# Shaping an antibody Fv against a streptococcal EIIA protein

The target is EIIA 2 of the Streptococcus phosphoenolpyruvate-dependent sugar phosphotransferase system, or possibly one domain of it.

Target sequence: MKNKLFKVYANKEFQNQTEVYDFLAKKISLDKAEQEVIIQRFVNREQIGSIQISEKVIMPHVVASGYGNHIFLIRPKIPISNWSTQIGDVSIIIVIIFEENVSSEIKSRLNNLIKNLMNPEFITLLKKESQNNLINKLNEL

Starting Fv: VH: QVQLKQSDAELVKPGASVKISCKASGYISTRYARHWVKQKPEQGLDWIGYIRLYTGETKYNEKFKDKVTLTADKSSSTASMHLNSLTSEDSAVYFCKRSRGAEEYWGQGTTLTVSS VL: DILMTQSHKFMSTSVGDRVSITCKASQDIKEDVAWYQQKPGRSPKVLIYSADEQSTGVPDRFTGSGSGTDFTLTISNVQSEDLTDYFCQQSLDTPLTFGVGTKLELK

Modelled complex:
Amino acid sequence: MKNKLFKVYANKEFQNQTEVYDFLAKKISLDKAEQEVIIQRFVNREQIGSIQISEKVIMPHVVASGYGNHIFLIRPKIPISNWSTQIGDVSIIIVIIFEENVSSEIKSRLNNLIKNLMNPEFITLLKKESQNNLINKLNEL
Amino acid sequence: QVQLKQSDAELVKPGASVKISCKASGYISTRYARHWVKQKPEQGLDWIGYIRLYTGETKYNEKFKDKVTLTADKSSSTASMHLNSLTSEDSAVYFCKRSRGAEEYWGQGTTLTVSS
Amino acid sequence: DILMTQSHKFMSTSVGDRVSITCKASQDIKEDVAWYQQKPGRSPKVLIYSADEQSTGVPDRFTGSGSGTDFTLTISNVQSEDLTDYFCQQSLDTPLTFGVGTKLELK
């Protein structure tokens, strides 16, 4: 059974960063105790450096053993205001979790995503497209 | 391949104590919690609690906290559950389990029979 | 404690059918529900977590849905090996609690 690399959540409501990280941890792990560790890894990542990649677009990312490979595209129904002291409003969240050793296929798909994120037309597409169209376009990468 | 191996079935007298062990084999990080679950015949599952092997941190279901003590030996990747003052109500199959991301591993179960 | 209620203890179906097993929480648990399968004499096996996420290696015919208090496990194209027990479990708050189960039987 193939793992789905990309998941899209275009209609969720989130009040703040904490709710987003709680949601992500629950989508990554079955175990409440492990979920707490995952949340802390994302919080710690933001203390190392900025996760913002363009206006209102952030890319939280970690490399960690035992959580699998995931790319989540989250577009909150209403943009999240005051994400952190360093980041204001957020309308697109691209979450990346990878194992330390990933296949060349997965590396290639990540590289293709990163290249597209440098294209303003792709950012516009992320902000406007339906959830079904987004997941189809991401799976083509 | 991760496997959880539990100790063998136990037949014990009321009032005794018992230790049920749960050892992980294969490559496994000790930071993950080891959970314990009780199942009586024709009944649902009861969550007992967990222990984090690396830190020794425990969390108990309140209804088991006077019955059960959880311990861990991180060098052997073994969690143990100690049950005291056994009664017939403690007769059940006891499982340990551990999750890693979207995967979950269960021990084979240990049947405890408390009989006079 | 959060009570998880499975209203049907037994459900009858046929191989090839689509069946839905339901679970109701006594309070809003968001998406914090898992579904387990258990065959006689065997350990439970998680099928679905976080309401709709498949565990690794679980066949595509098993899907989950729901949010809040009402949750559903759907088995499309039922196979003979699926005729066994299914439990829901909430993970919002400790103690973690399970439904009493639904046994899926051959019609």
């Amino acid at each position: 059974m193939k793992n789905k690399l990309f998941k899209v959540y275009a209609n969720k409501e989130f009040q703040n960063q904490t709710e987003v990280y709680d949601f992500l941890a629950k989508k990554i792990s079955l175990d409440k105790a492990e979920q707490e560790v995952i949340i802390q890894r994302f919080v710690n990542r933001e203390q190392i450096g900025s996760i913002q990649i363009s206006e209102k677009v952030i890319m939280p990312h970690v490399v960690a053993s035992g959580y699998g490979n995931h790319i989540f595209l989250i577009r909150p129904k209403i943009p999240i205001s005051n994400w952190s002291t360093q980041i204001g409003d957020v309308s697109i969240i691209i979450v990346i979790i990878f194992e330390e050793n990933v296949s060349s296929e997965i590396k290639s798909r990540l590289n293709n995503l990163i290249k597209n994120l440098m294209n303003p037309e792709f950012i516009t597409l992320l902000k406007k497209e339906s959830q079904n169209n987004l997941i189809n376009k991401l799976n083509e990468l | 391949q991760v496997q959880l191996k539990q100790s063998d079935a136990e037949l014990v007298k009321p009032g005794a104590s018992v230790k049920i062990s749960c050892k992980a084999s294969g490559y496994i990080s000790t930071r993950y919690a080891r959970h314990w679950v009780k199942q009586k015949p024709e009944q649902g599952l009861d969550w007992i609690g967990y222990i984090r092997l690396y830190t020794g941190e425990t969390k108990y279901n309140e209804k088991f906290k006077d019955k059960v003590t959880l311990t861990a030996d991180k060098s052997s990747s073994t969690a143990s559950m100690h049950l005291n003052s056994l009664t017939s109500e403690d007769s059940a199959v006891y499982f340990c389990k551990r999750s890693r991301g979207a995967e979950e591993y269960w021990g084979q179960g240990t049947t405890l029979t408390v009989s006079s | 404690d959060i009570l998880m209620t499975q209203s049907h203890k037994f459900m009858s179906t046929s191989v090839g059918d689509r069946v839905s097993i339901t679970c109701k929480a006594s309070q809003d648990i968001k998406e914090d529900v898992a579904w387990y399968q258990q065959k006689p004499g065997r350990s439970p096996k998680v099928l679905i977590y976080s309401a709709d996420e498949q565990s690794t290696g679980v066949p595509d015919r098993f899907t989950g849905s729901g949010s809040g208090t009402d949750f559903t496990l759907t088995i499309s194209n039922v196979q003979s090996e699926d005729l066994t027990d299914y439990f829901c479990q909430q993970s919002l708050d400790t103690p973690l609690t399970f439904g009493v189960g639904t046994k899926l039987e051959l019609k």

The site centres on target residues K26 to E36, a stretch running from helix through loop to helix, with K4, Y9, K12 and F23 also contributing. Binder residues are marked VH or VL and numbered sequentially along each chain. All structures and shifts in binding described here come from computation, and none is confirmed by measurement.

The starting Fv, which has no reliable pose on the target, is the first lead.

## 1. VL Y49N and VL L92I

A framework tyrosine shrinks to asparagine, and a CDR-L3 leucine becomes isoleucine. Neither has known contacts. What is the verdict?

Prediction: Detrimental. The pose remains uncertain, so contacts offer no explanation.

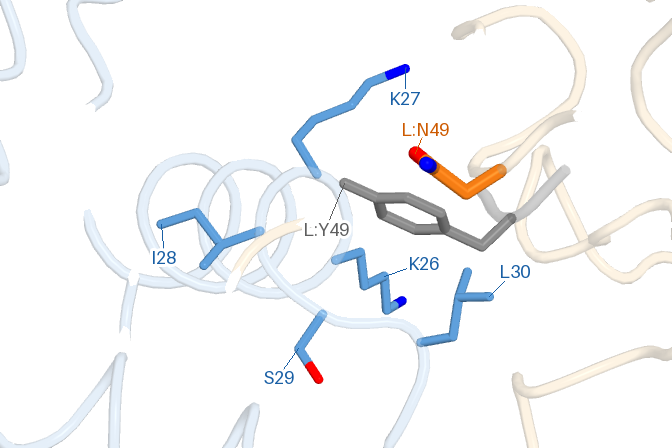
VL Y49N near target K26 to L30, with the old side chain gray, the new one orange and target residues blue. Here and below, any dashes link polar atoms that lie close in one sampled model; a bond that most other predictions lack is treated as absent in the text.

## 2. VH Y32K, VH Y50T, VL D32E and VL Y49H

Three tyrosines become charged or polar residues, and a CDR-L1 aspartate lengthens. Their contacts are unknown. Does this make the association less stable?

Prediction: Yes, it becomes less stable. No clear pose emerges, and no single change can be blamed.

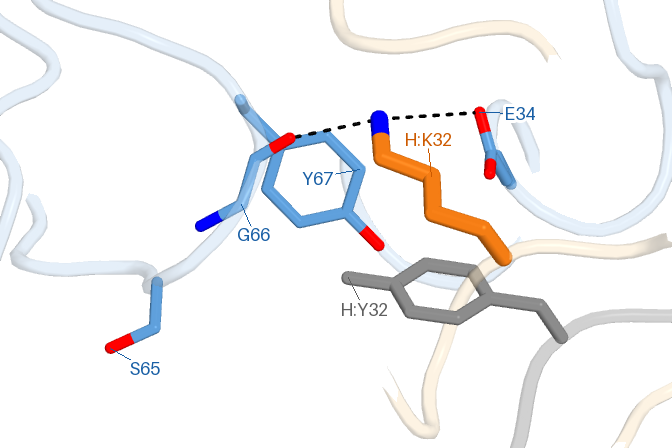
VH Y32K with target E34, S65, G66 and Y67.

## 3. VH S99A

A CDR-H3 serine with no established partner loses its hydroxyl. How would you describe the impact on binding?

Prediction: Negligible, most likely. The Fv still has no settled position, and the lead stays.

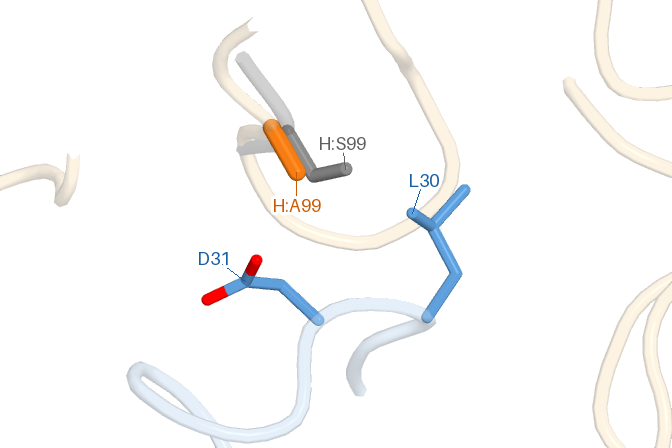
VH S99A with target L30 and D31.

## 4. VH R31K and VL Y49G

CDR-H1 trades one positive side chain for another, and the framework tyrosine loses its side chain altogether. Neither has defined contacts. Beneficial, detrimental or neutral?

Prediction: Detrimental. The pose is again unresolved. Each variant replacing VL Y49 so far does worse, though always alongside other changes.

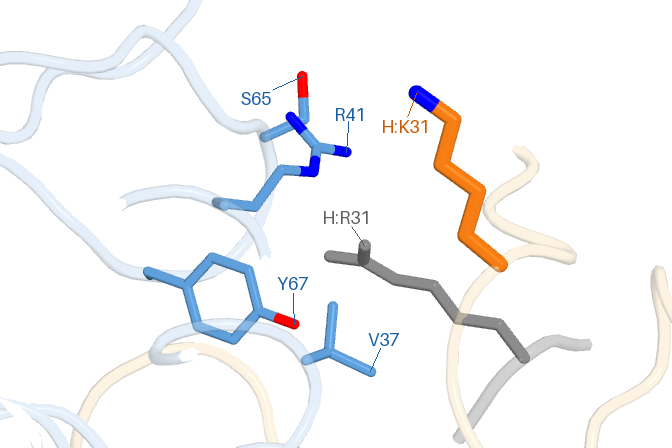
VH R31K with target V37, R41, S65 and Y67.

## 5. VH I28T and VH A33L

In CDR-H1, where contacts are still unknown, isoleucine becomes polar threonine and alanine grows to leucine. What is the verdict?

Prediction: Strongly beneficial, and this becomes the current lead. A definite pose appears. VH L33 rests against target A33 and hydrogen-bonds through its backbone to target D31, while VH T28 makes no lasting contact. Leucine may supply nonpolar surface that seats the loop, but neither change is tested alone.

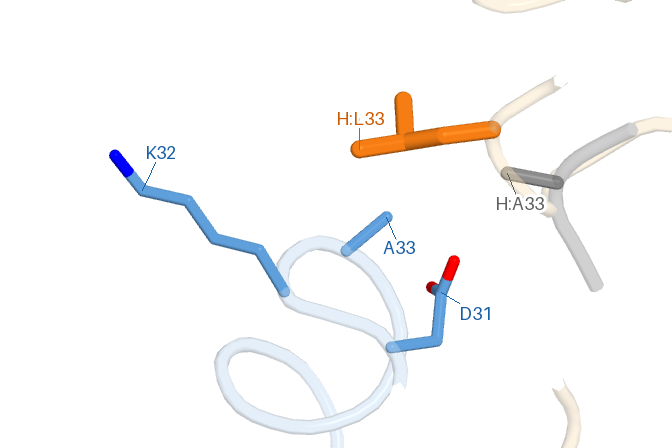
VH A33L with target D31, K32 and A33.

## 6. VL S91T

This CDR-L3 serine, which has no consistent contact with the target, gains a methyl group. Does the association become less stable?

Prediction: No, it becomes more stable, and the change is kept. Threonine makes no consistent contact either, so the gain may be indirect, perhaps from a firmer loop.

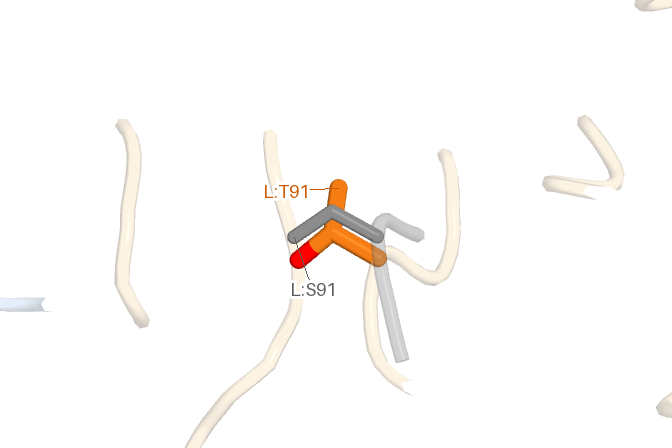
VL S91T, with no target residue close enough to draw.

## 7. VH R31M, VH R52H, VL E31D and VL E53V

VH R31 only grazes target A33, while VH R52 lies against it and forms a salt bridge with target E36. VL E31 pairs with target K12 and touches F23. VL E53 pairs with target K7, hydrogen-bonds to Y9 and leans on K27. What is the impact of replacing all four?

Prediction: Very negative, most likely. The pose is no longer reliable. Removing or shortening several charged side chains at once plausibly disrupts their salt bridges.

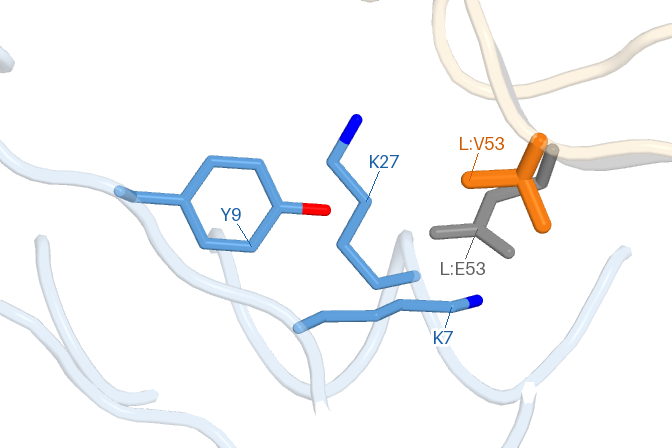
VL E53V laid onto the earlier design's pose, with target K7, Y9 and K27.

## 8. VH Y32D and VL D32G

VH Y32 packs against target D31 and E34, hydrogen-bonding to the latter. VL D32 forms a salt bridge with target K26. Which label fits: beneficial, detrimental or neutral?

Prediction: Detrimental. Neither new residue holds a contact, and the backbone bond from VH L33 to target D31 also disappears. Aspartate is probably repelled by the acidic patch, and glycine offers the lysine no charge.

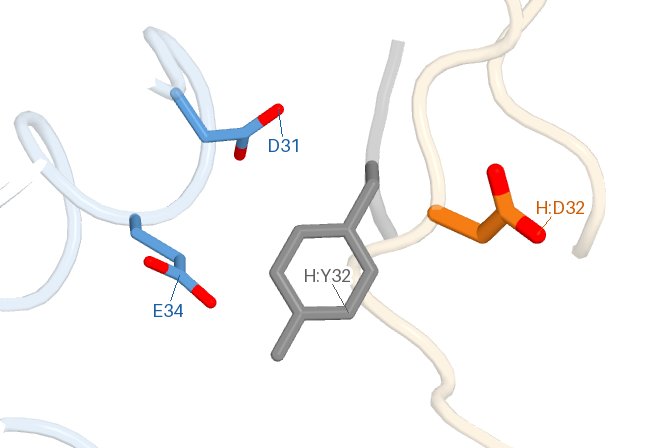
VH Y32D with target D31 and E34.

## 9. VH G101W and VL E31D

The backbone of VH G101, in CDR-H3, hydrogen-bonds to target E34 and to the backbone of target L30. VL E31 reaches target K12 and F23. What is the verdict on a bulky ring at the first and a shorter acid at the second?

Prediction: Strongly detrimental. The Fv loses its defined pose. Tryptophan probably cannot fit where backbones approach so closely, and aspartate may fall short of the lysine.

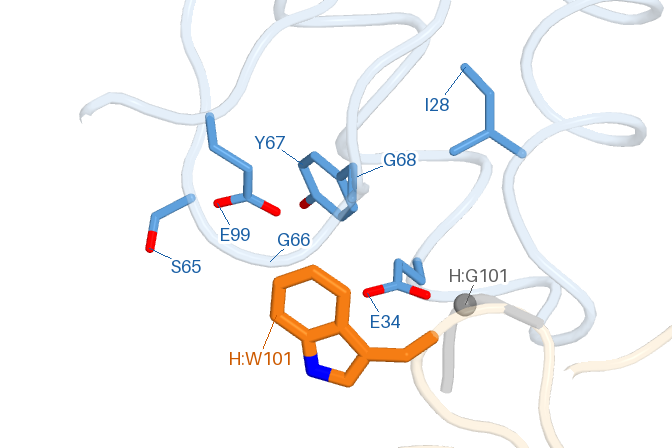
VH G101W laid onto the earlier design's pose, with target I28, E34 and S65 to G68.

## 10. VH G101N

The same glycine, bonded to target L30 and E34, becomes asparagine, with nothing else altered. Is the association less stable?

Prediction: Yes, much less stable. This change alone unsettles the pose, suggesting that the position needs glycine's small size or its backbone freedom.

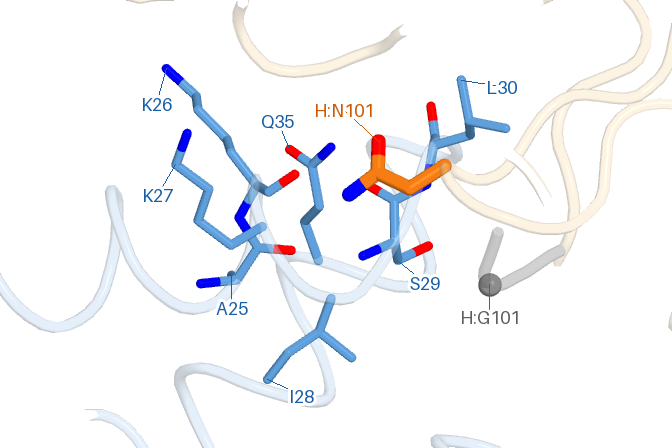
VH G101N laid onto the earlier design's pose, with target A25 to L30 and Q35.

## 11. VH S99A

This change returns in the current lead, where the serine sits against target L30 and D31. How does it affect binding?

Prediction: Positively, most likely, and it is carried forward. Alanine touches the same residues, and its methyl probably suits the leucine better than a hydroxyl does. The change is neutral in variant 3, so its value seems to depend on an established interface.

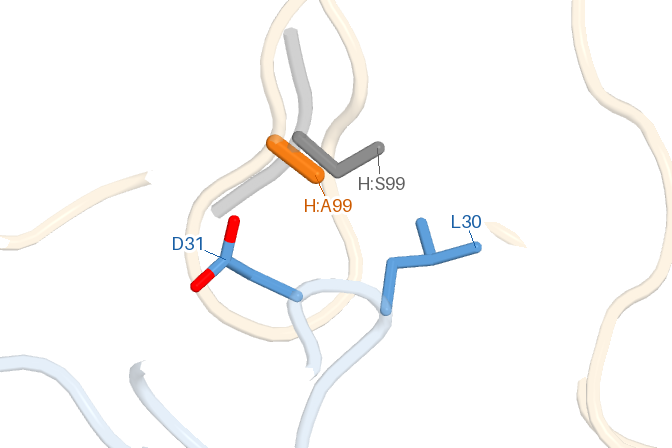
VH S99A with target L30 and D31.

## 12. VH A99T and VL Y49E

VH A99 contacts target L30 and D31. VL Y49 packs against target K27 and L30 and hydrogen-bonds to the K27 backbone. Are these changes beneficial, detrimental or neutral?

Prediction: Strongly detrimental. No dependable pose remains. Threonine may crowd target L30 and restores a hydroxyl beside it, while glutamate replaces an aromatic cover with a charge. Either could be responsible.

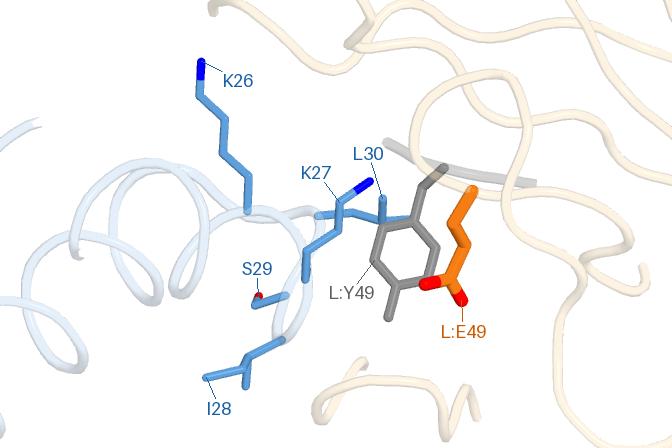
VL Y49E with target K26 to L30.

## 13. VH Y32F, VH L33M, VH R100T and VH G101V

VH Y32 hydrogen-bonds to target E34, and VH L33 engages target D31 and A33. VH R100 brushes target E34 and G66, while VH G101 bonds to target L30 and E34. What is the verdict?

Prediction: Strongly detrimental. The pose becomes uncertain. Losing the glycine could be enough, given variant 10, and phenylalanine also lacks the hydroxyl that tyrosine offers target E34.

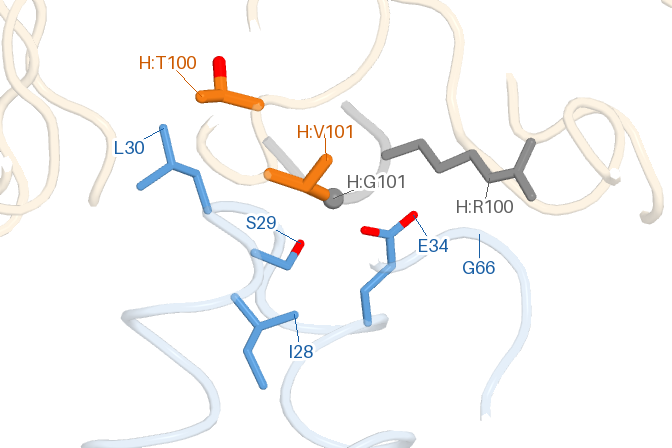
VH G101V and VH R100T with target I28, S29, L30, E34 and G66.

## 14. VH A102G, VL E53V, VL L92Y and VL L96Y

VH A102 lightly touches target I28 and L30, and VL E53 contacts target K7, Y9 and K27. In CDR-L3, VL L92 skims target K26 and VL L96 has no regular partner. Does the association become less stable?

Prediction: No, it becomes more stable, and all four changes are kept. VL Y96 now packs against target K32, plausibly laying its ring along the lysine's hydrocarbon stem. VL V53 retains only target K27, but VL D52 gains a hydrogen bond to target Y9, which may compensate. VH G102 keeps the same light contacts, and VL Y92 has no stable one. The credit cannot be divided.

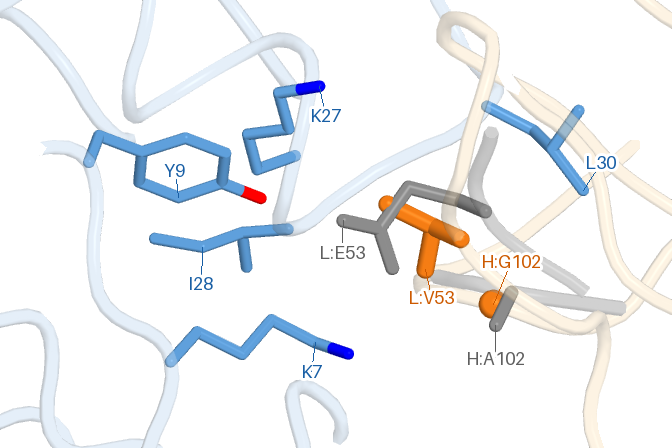
VL E53V and VH A102G with target K7, Y9, K27, I28 and L30.

## The final design

Variant 14 is the best overall, with a confident modelled interface and far better predicted binding than the start. It carries VH I28T, A33L, S99A and A102G, and VL E53V, S91T, L92Y and L96Y.

Final Fv: VH: QVQLKQSDAELVKPGASVKISCKASGYTSTRYLRHWVKQKPEQGLDWIGYIRLYTGETKYNEKFKDKVTLTADKSSSTASMHLNSLTSEDSAVYFCKRARGGEEYWGQGTTLTVSS VL: DILMTQSHKFMSTSVGDRVSITCKASQDIKEDVAWYQQKPGRSPKVLIYSADVQSTGVPDRFTGSGSGTDFTLTISNVQSEDLTDYFCQQTYDTPYTFGVGTKLELK

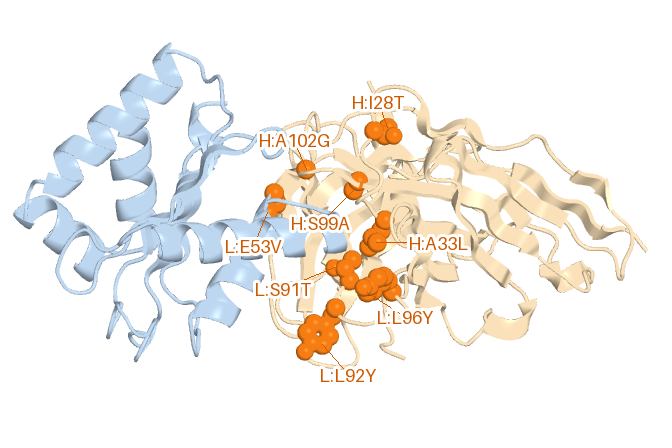
The final complex, with the target pale blue, the binder pale orange and side chains that differ from the start as orange spheres.

## What does this target want from a binder?

The predictions favor a close fit around target L30: glycine at VH 101 for backbone hydrogen bonds, alanine at VH 99, and packing from VL V46 and VL Y49. Nearby, they favor leucine at VH 33 against target K32 and A33, and tyrosine at VH 32 bonding to target E34. VL Y96 and the backbone of VL T91 also engage target K32.

Complementary charges surround this core. In the model, VL E31, D32, D52 and D60 pair with target K12, K26, K27 and K4 respectively, and VH R52 pairs with target E36. VL S50 and Q54 add hydrogen bonds to target K27 and K4. The salt bridge from VL 53 to target K7 appears dispensable.

The clearest thing to avoid is a side chain at VH 101. On evidence from combined changes, the predictions also disfavor replacing VL Y49, placing an acid at VH 32, and removing or shortening the charged side chains at VL 31, VL 32 and VH 52.